# A minibinder against a HIT family protein

The target was a HIT family protein from Priestia megaterium.

Target sequence: MNNCIICNKHIKDNSYNAYENEYIVVSHGPLTSKVKGYFYIEFKRHIESWMELTERELKEYVNMLRSLEEFLTHEIQAERIYTVTISEAVRHLHIHIIPRVKDSQLRGVDLIKQATQQLDLVAANITDKEVIDLVESFKSYIKQKQNKLWGEHK

Starting binder sequence: GRLMKKAEKLAKRLKEEFGEDREVEIKRFPFEDGDGVIAVRIFFDDEGRNARVLLIEFMGNSFVLDANLSEERLAEVFDLLDDFRDEL

The two are predicted to dock like this:
Amino acid sequence: MNNCIICNKHIKDNSYNAYENEYIVVSHGPLTSKVKGYFYIEFKRHIESWMELTERELKEYVNMLRSLEEFLTHEIQAERIYTVTISEAVRHLHIHIIPRVKDSQLRGVDLIKQATQQLDLVAANITDKEVIDLVESFKSYIKQKQNKLWGEHK
Amino acid sequence: GRLMKKAEKLAKRLKEEFGEDREVEIKRFPFEDGDGVIAVRIFFDDEGRNARVLLIEFMGNSFVLDANLSEERLAEVFDLLDDFRDEL
Repeated sequence: MNNCIICNKHIKDNSYNAYENEYIVVSHGPLTSKVKGYFYIEFKRHIESWMELTERELKEYVNMLRSLEEFLTHEIQAERIYTVTISEAVRHLHIHIIPRVKDSQLRGVDLIKQATQQLDLVAANITDKEVIDLVESFKSYIKQKQNKLWGEHK
Repeated sequence: GRLMKKAEKLAKRLKEEFGEDREVEIKRFPFEDGDGVIAVRIFFDDEGRNARVLLIEFMGNSFVLDANLSEERLAEVFDLLDDFRDEL
């Protein structure tokens, strides 16, 4: 166990874990983000920059980004998805995937700062049930997508 | 192709916004099956402050911003990228 917050998070809290394989973990962000559909994609290996990725890791990451974008666009009608890495505070490479839905009061950097809890501009809370329901929907989506790929190889 | 043309437009747009003399790097990460990633990176100082934008084929509503920047500079880059996507 090292001092990396993200590495330690992968060990401790699985309630919002939406997907995991040998390379990556996909999780919904905390309730305090107040942004339903805010997901992380994180590597299981401690990686601090894009230059450290193997081609396999990069491909796994890109494929999951595409899947998550498709899911959010369809499932919560996201009109824009902000995908950003910010490495200054946490030196474990991960992607914040932050949806902007129709009629959102926030956009751009303000929405990113809200989701990452650097600002608190949103009055309405999200609930544990809403997040768990979304996470379970994503699990079903990705399972069906992966079964379809295996069937096509037959 | 289209992804490289988008990368070149982004590189030009970044130079127009932040200075024609700034270093901008375009790097390809092709996959065996033909899809891939193109990274466009702009440097803001000699101490390594930079923004790297990953352009991924078929990522319709998003871009991946990988930045090591002050809060003020981050906001400027993000607003530019948000506008850039609306222009495409």

Every structure and binding change here was predicted by a computational model, not measured.

## The second helix and the sheet

We begin on the binder's second helix with F78K, which gave a large predicted loss. F78 had rested against target residues Y82, G108, V109 and I112, and with lysine the binder could not be placed reliably. That largely nonpolar patch probably offered a charge little to replace the water it would shed.

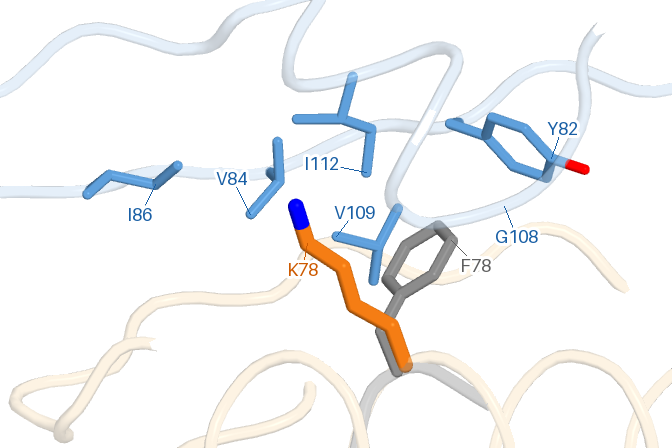
F78K overlaid on the earlier pose, with the old side chain gray, the new one orange, and target residues including Y82, V109 and I112 blue. Here and below, any dashes link polar atoms that lie close in one sampled model; only those that persist from model to model count as bonds in the text.

One turn along the helix, D82M also had lower predicted affinity than the start. D82 had formed a salt bridge with the target's R80, which neutral methionine could not supply. That may explain the loss, although the variant's pose was uncertain.

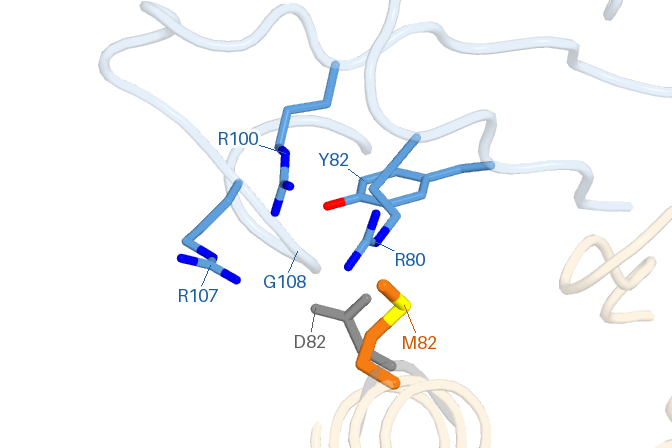
D82M beside target residues R80, Y82, R100 and R107.

Back at position 78, the predicted effect of F78Q was strongly negative, and no dependable pose emerged. Glutamine is polar but uncharged, so the trouble near the target's V109 and I112 seemed to extend beyond charge.

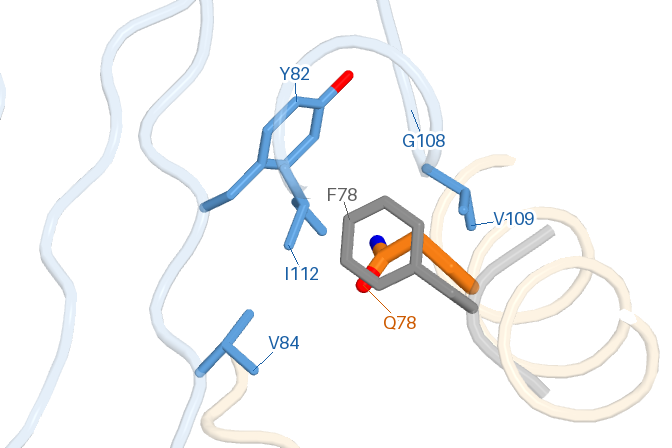
F78Q with target residues Y82, G108, V109 and I112.

The loop swap N61T left predicted affinity about the same. Asparagine had only grazed the target's E69, and threonine found no steady partner. Nearby changes may have cancelled out: binder F58 gained packing on target K59 and N63, for instance, while binder S62 lost its hydrogen bond to E69. The swap was not kept.

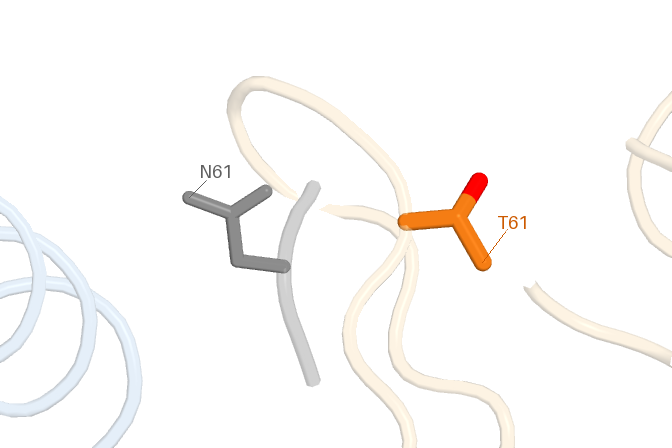
N61T, with the old binder overlaid on the new pose.

A large predicted loss followed A67R, on the fourth strand. Alanine had sat in light contact with the target's T85, I86 and S87. Perhaps a long, charged arginine could not fit there, but the model offered no trustworthy arrangement to check.

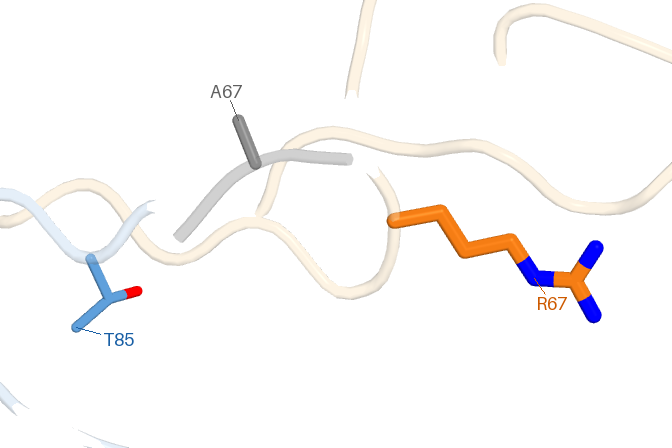
A67R overlaid on the earlier pose, near target T85.

On the first strand, F31M lowered predicted affinity. The ring had lain against L58, K59 and V62 on a target helix. The variant's placement was unresolved, but flexible methionine plausibly covered that surface less well than a broad, rigid ring.

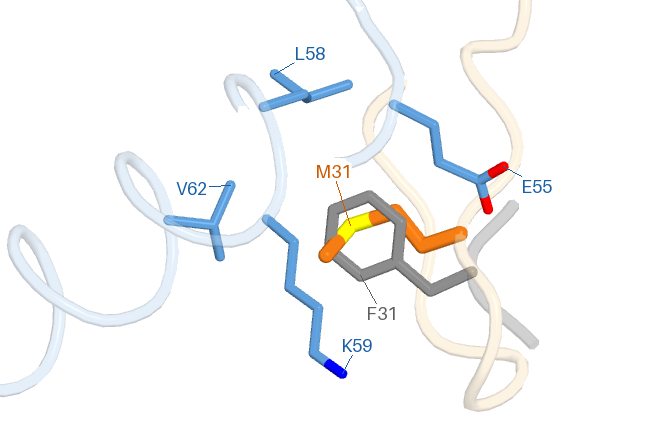
F31M facing target residues E55, L58, K59 and V62.

With F78E, predicted affinity was far lower, and the binder found no convincing position. Like lysine and glutamine, glutamate presumably suffered from bringing a polar tip to the target's nonpolar patch around V109 and I112.

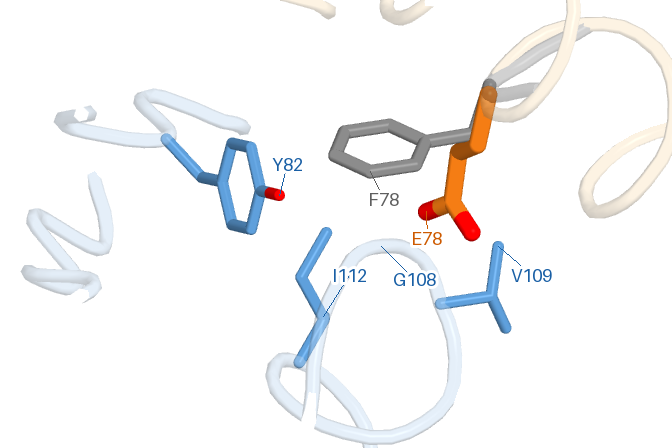
F78E overlaid on the earlier pose, with target Y82, G108, V109 and I112.

Next came E57L, in the loop before the fourth strand, and a steep predicted loss. E57 had made only glancing contact with the target's R66, and the leucine design had no reliable pose. The contacts did not explain so large an effect.

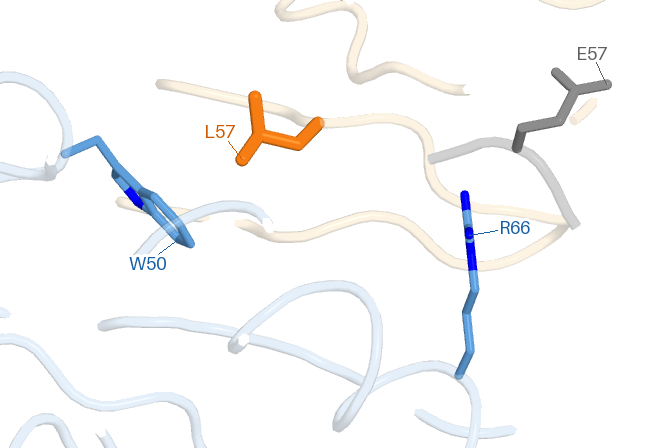
E57L overlaid on the earlier pose, with target W50 and R66.

S62F, on the fourth strand, had a negative predicted effect, leaving the start as the current lead. Serine had hydrogen-bonded to the target's E69. The new geometry was uncertain, but phenylalanine lacked the hydroxyl for that bond and may also have been too bulky.

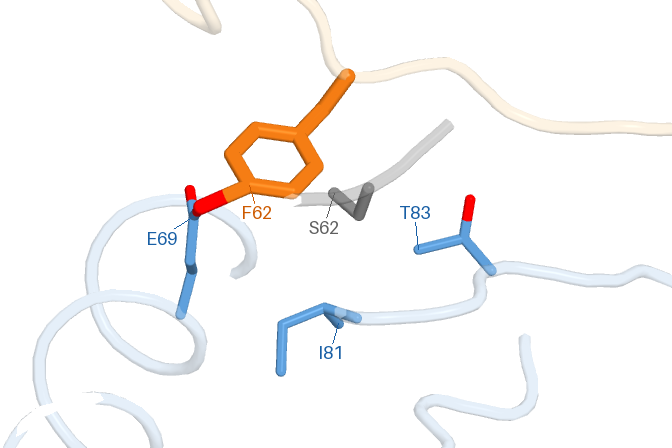
S62F among target residues E69, I81 and T83.

F78V brought a large predicted gain, and this design became the current lead. Valine kept the packing on target G108 and I112 while giving up Y82 and V109. Its binder neighbours took those over: L74 settled against V109, and D82 hydrogen-bonded to Y82. A smaller side chain that was still nonpolar apparently let the helix seat better as a whole.

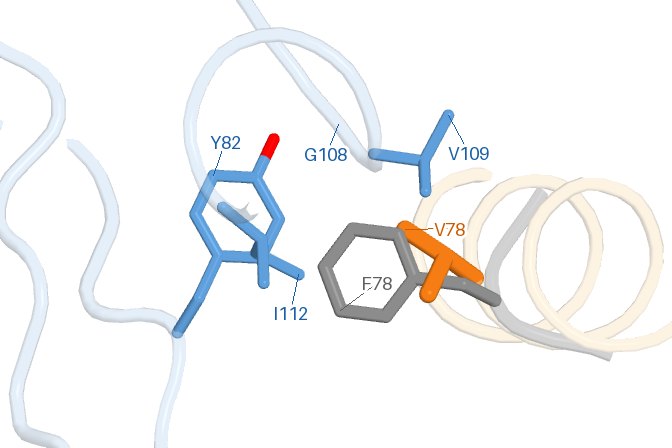
F78V with target residues Y82, G108, V109 and I112.

## The fourth strand and the loop before it

Added to that lead, V64N had a strongly negative predicted effect. This fourth-strand valine had nestled against the target's W50, Y61 and T83. Asparagine still touched W50 and T83 and made a hydrogen bond to Y61, but that bond probably did not repay the cost of tucking an amide among aromatic rings. Binder M59 also lost its packing on target R66.

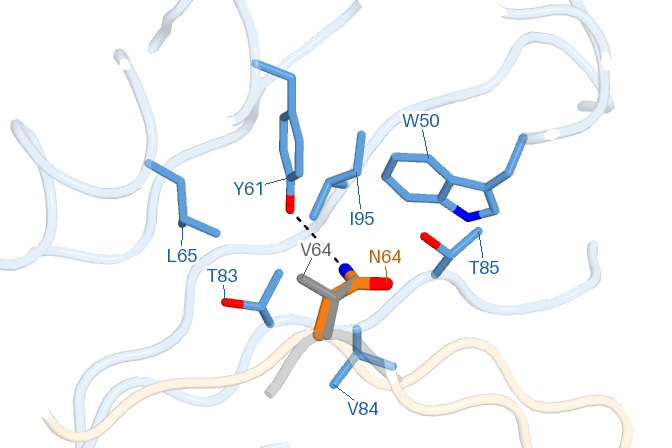
V64N among target residues including W50, Y61 and T83.

Predicted affinity was higher with the loop swap G60K, which joined F78V in the current lead. Glycine had held no steady contact, whereas K60 made a backbone hydrogen bond with the target's E69. Binder F58, N61 and S62 gained contacts with target R66, R80 and I81, respectively, while binder M59 and V64 gave up some packing. The benefit seemed to come from a resettled loop, since lysine's charge formed no salt bridge.

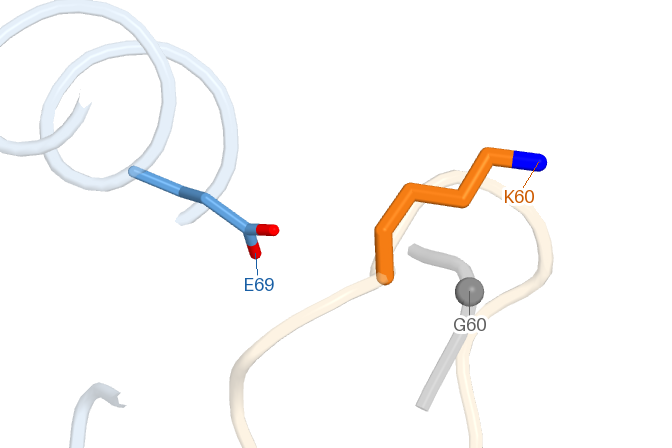
G60K beside target E69.

Against this new lead, L65K produced a large predicted loss. The backbone of binder L65 had paired with T83 and T85 on a target strand. Lysine has the same backbone groups, yet no credible pose emerged, suggesting that the pairing also depended on a suitable nonpolar side chain.

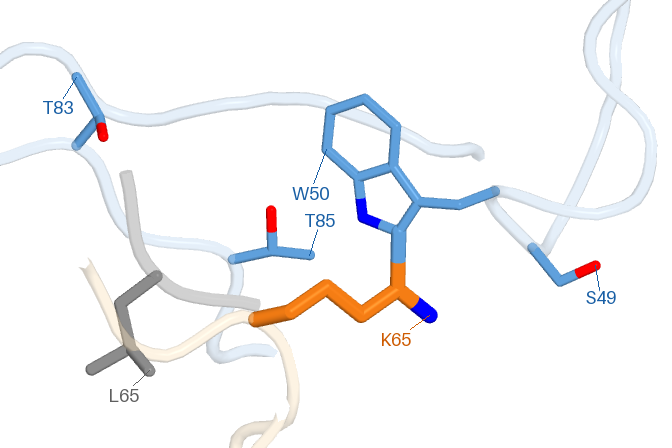
L65K with target residues S49, W50, T83 and T85.

## Across the sheet, loop and helix

Returning to the first strand, F31R sent predicted affinity far lower. In the current lead, F31 had covered the target's E55, L58, K59 and V62; with arginine, the complex was poorly defined. A positive charge likely suited neither the nonpolar residues nor K59, consistent with methionine's milder loss earlier.

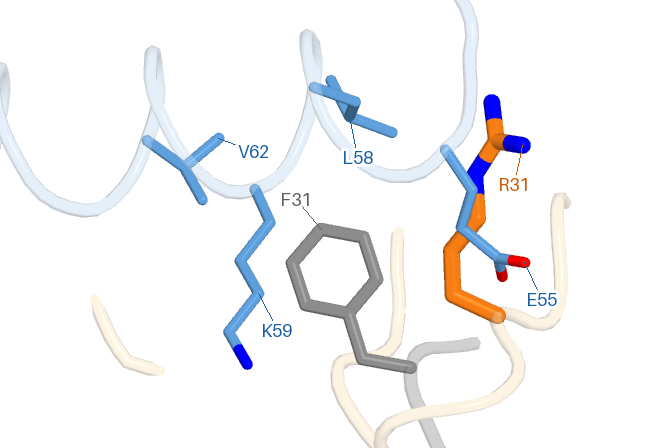
F31R facing target residues E55, L58, K59 and V62.

For M59K, the predicted loss was also large. Both side chains merely brushed the target's E69, but the surrounding loop lost backbone hydrogen bonds, from binder K60 and N61 to E69 and from N61 to target R80. The swap may therefore have acted indirectly, by unsettling the loop.

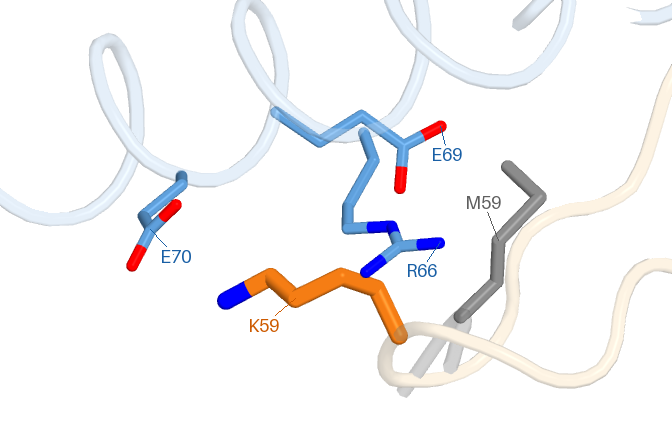
M59K near target residues R66, E69 and E70.

On the second helix, R85I had a positive predicted effect and was carried into the current lead. Isoleucine leaned on the target's R80, as arginine had. Keeping that packing without a second positive charge was a plausible advantage. Meanwhile, binder F58 traded contact with target V62 for E69.

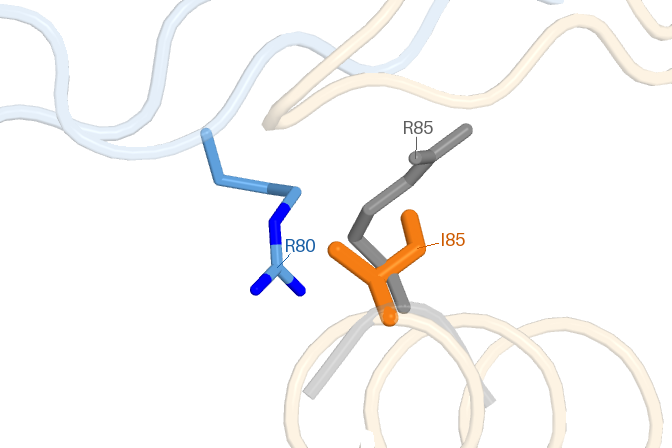
R85I beside target R80.

On that background, L65V lowered predicted affinity and was not kept. Valine preserved the backbone pairing with target T83 and T85 and added packing on V84. However, binder D66 moved its hydrogen bond from target W50 to T85, and binder F58 slipped from target E69 back to V62. Those shifts may have outweighed the added contact.

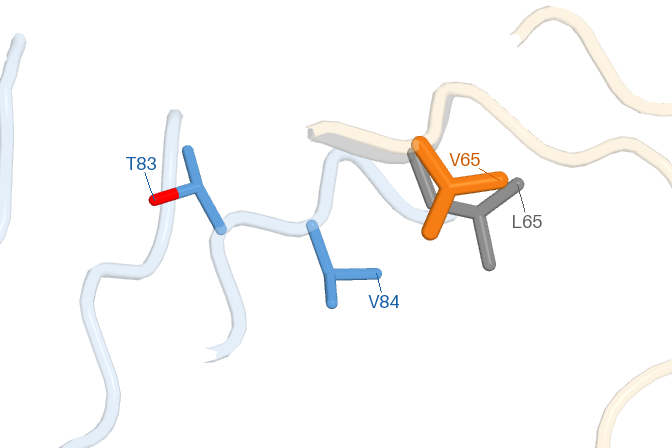
L65V with target residues T83 and V84.

## The whole interface

The best design was G60K/F78V/R85I, with far higher predicted affinity than the start and a confidently modelled interface.

Final binder sequence: GRLMKKAEKLAKRLKEEFGEDREVEIKRFPFEDGDGVIAVRIFFDDEGRNARVLLIEFMKNSFVLDANLSEERLAEVVDLLDDFIDEL

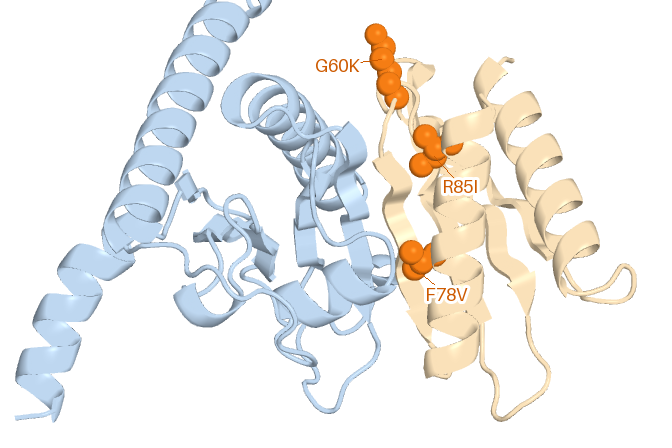
The final complex, with the target pale blue, the binder pale orange, and the side chains of G60K/F78V/R85I as orange spheres.

So what did this target want? The predictions favored a binder strand paired, backbone to backbone, with target I81, T83, T85 and S87. Along that strand they preferred a hydrogen-bonding serine at 62, nonpolar valine at 64, leucine at 65 and a small alanine at 67. The preceding loop did best with E57, M59 and K60, and with its backbone bonds to target E69 and R80 intact.

On either side, the predictions favored an aromatic ring at binder position 31 against target L58 and V62, and a compact nonpolar residue at 78 against target G108 and I112. Around the target's R80, they preferred an acid at binder position 82 and a nonpolar side chain at 85. They argued most strongly against polar or charged replacements at binder positions 31, 59, 64, 65, 67 and 78, and against leucine at 57.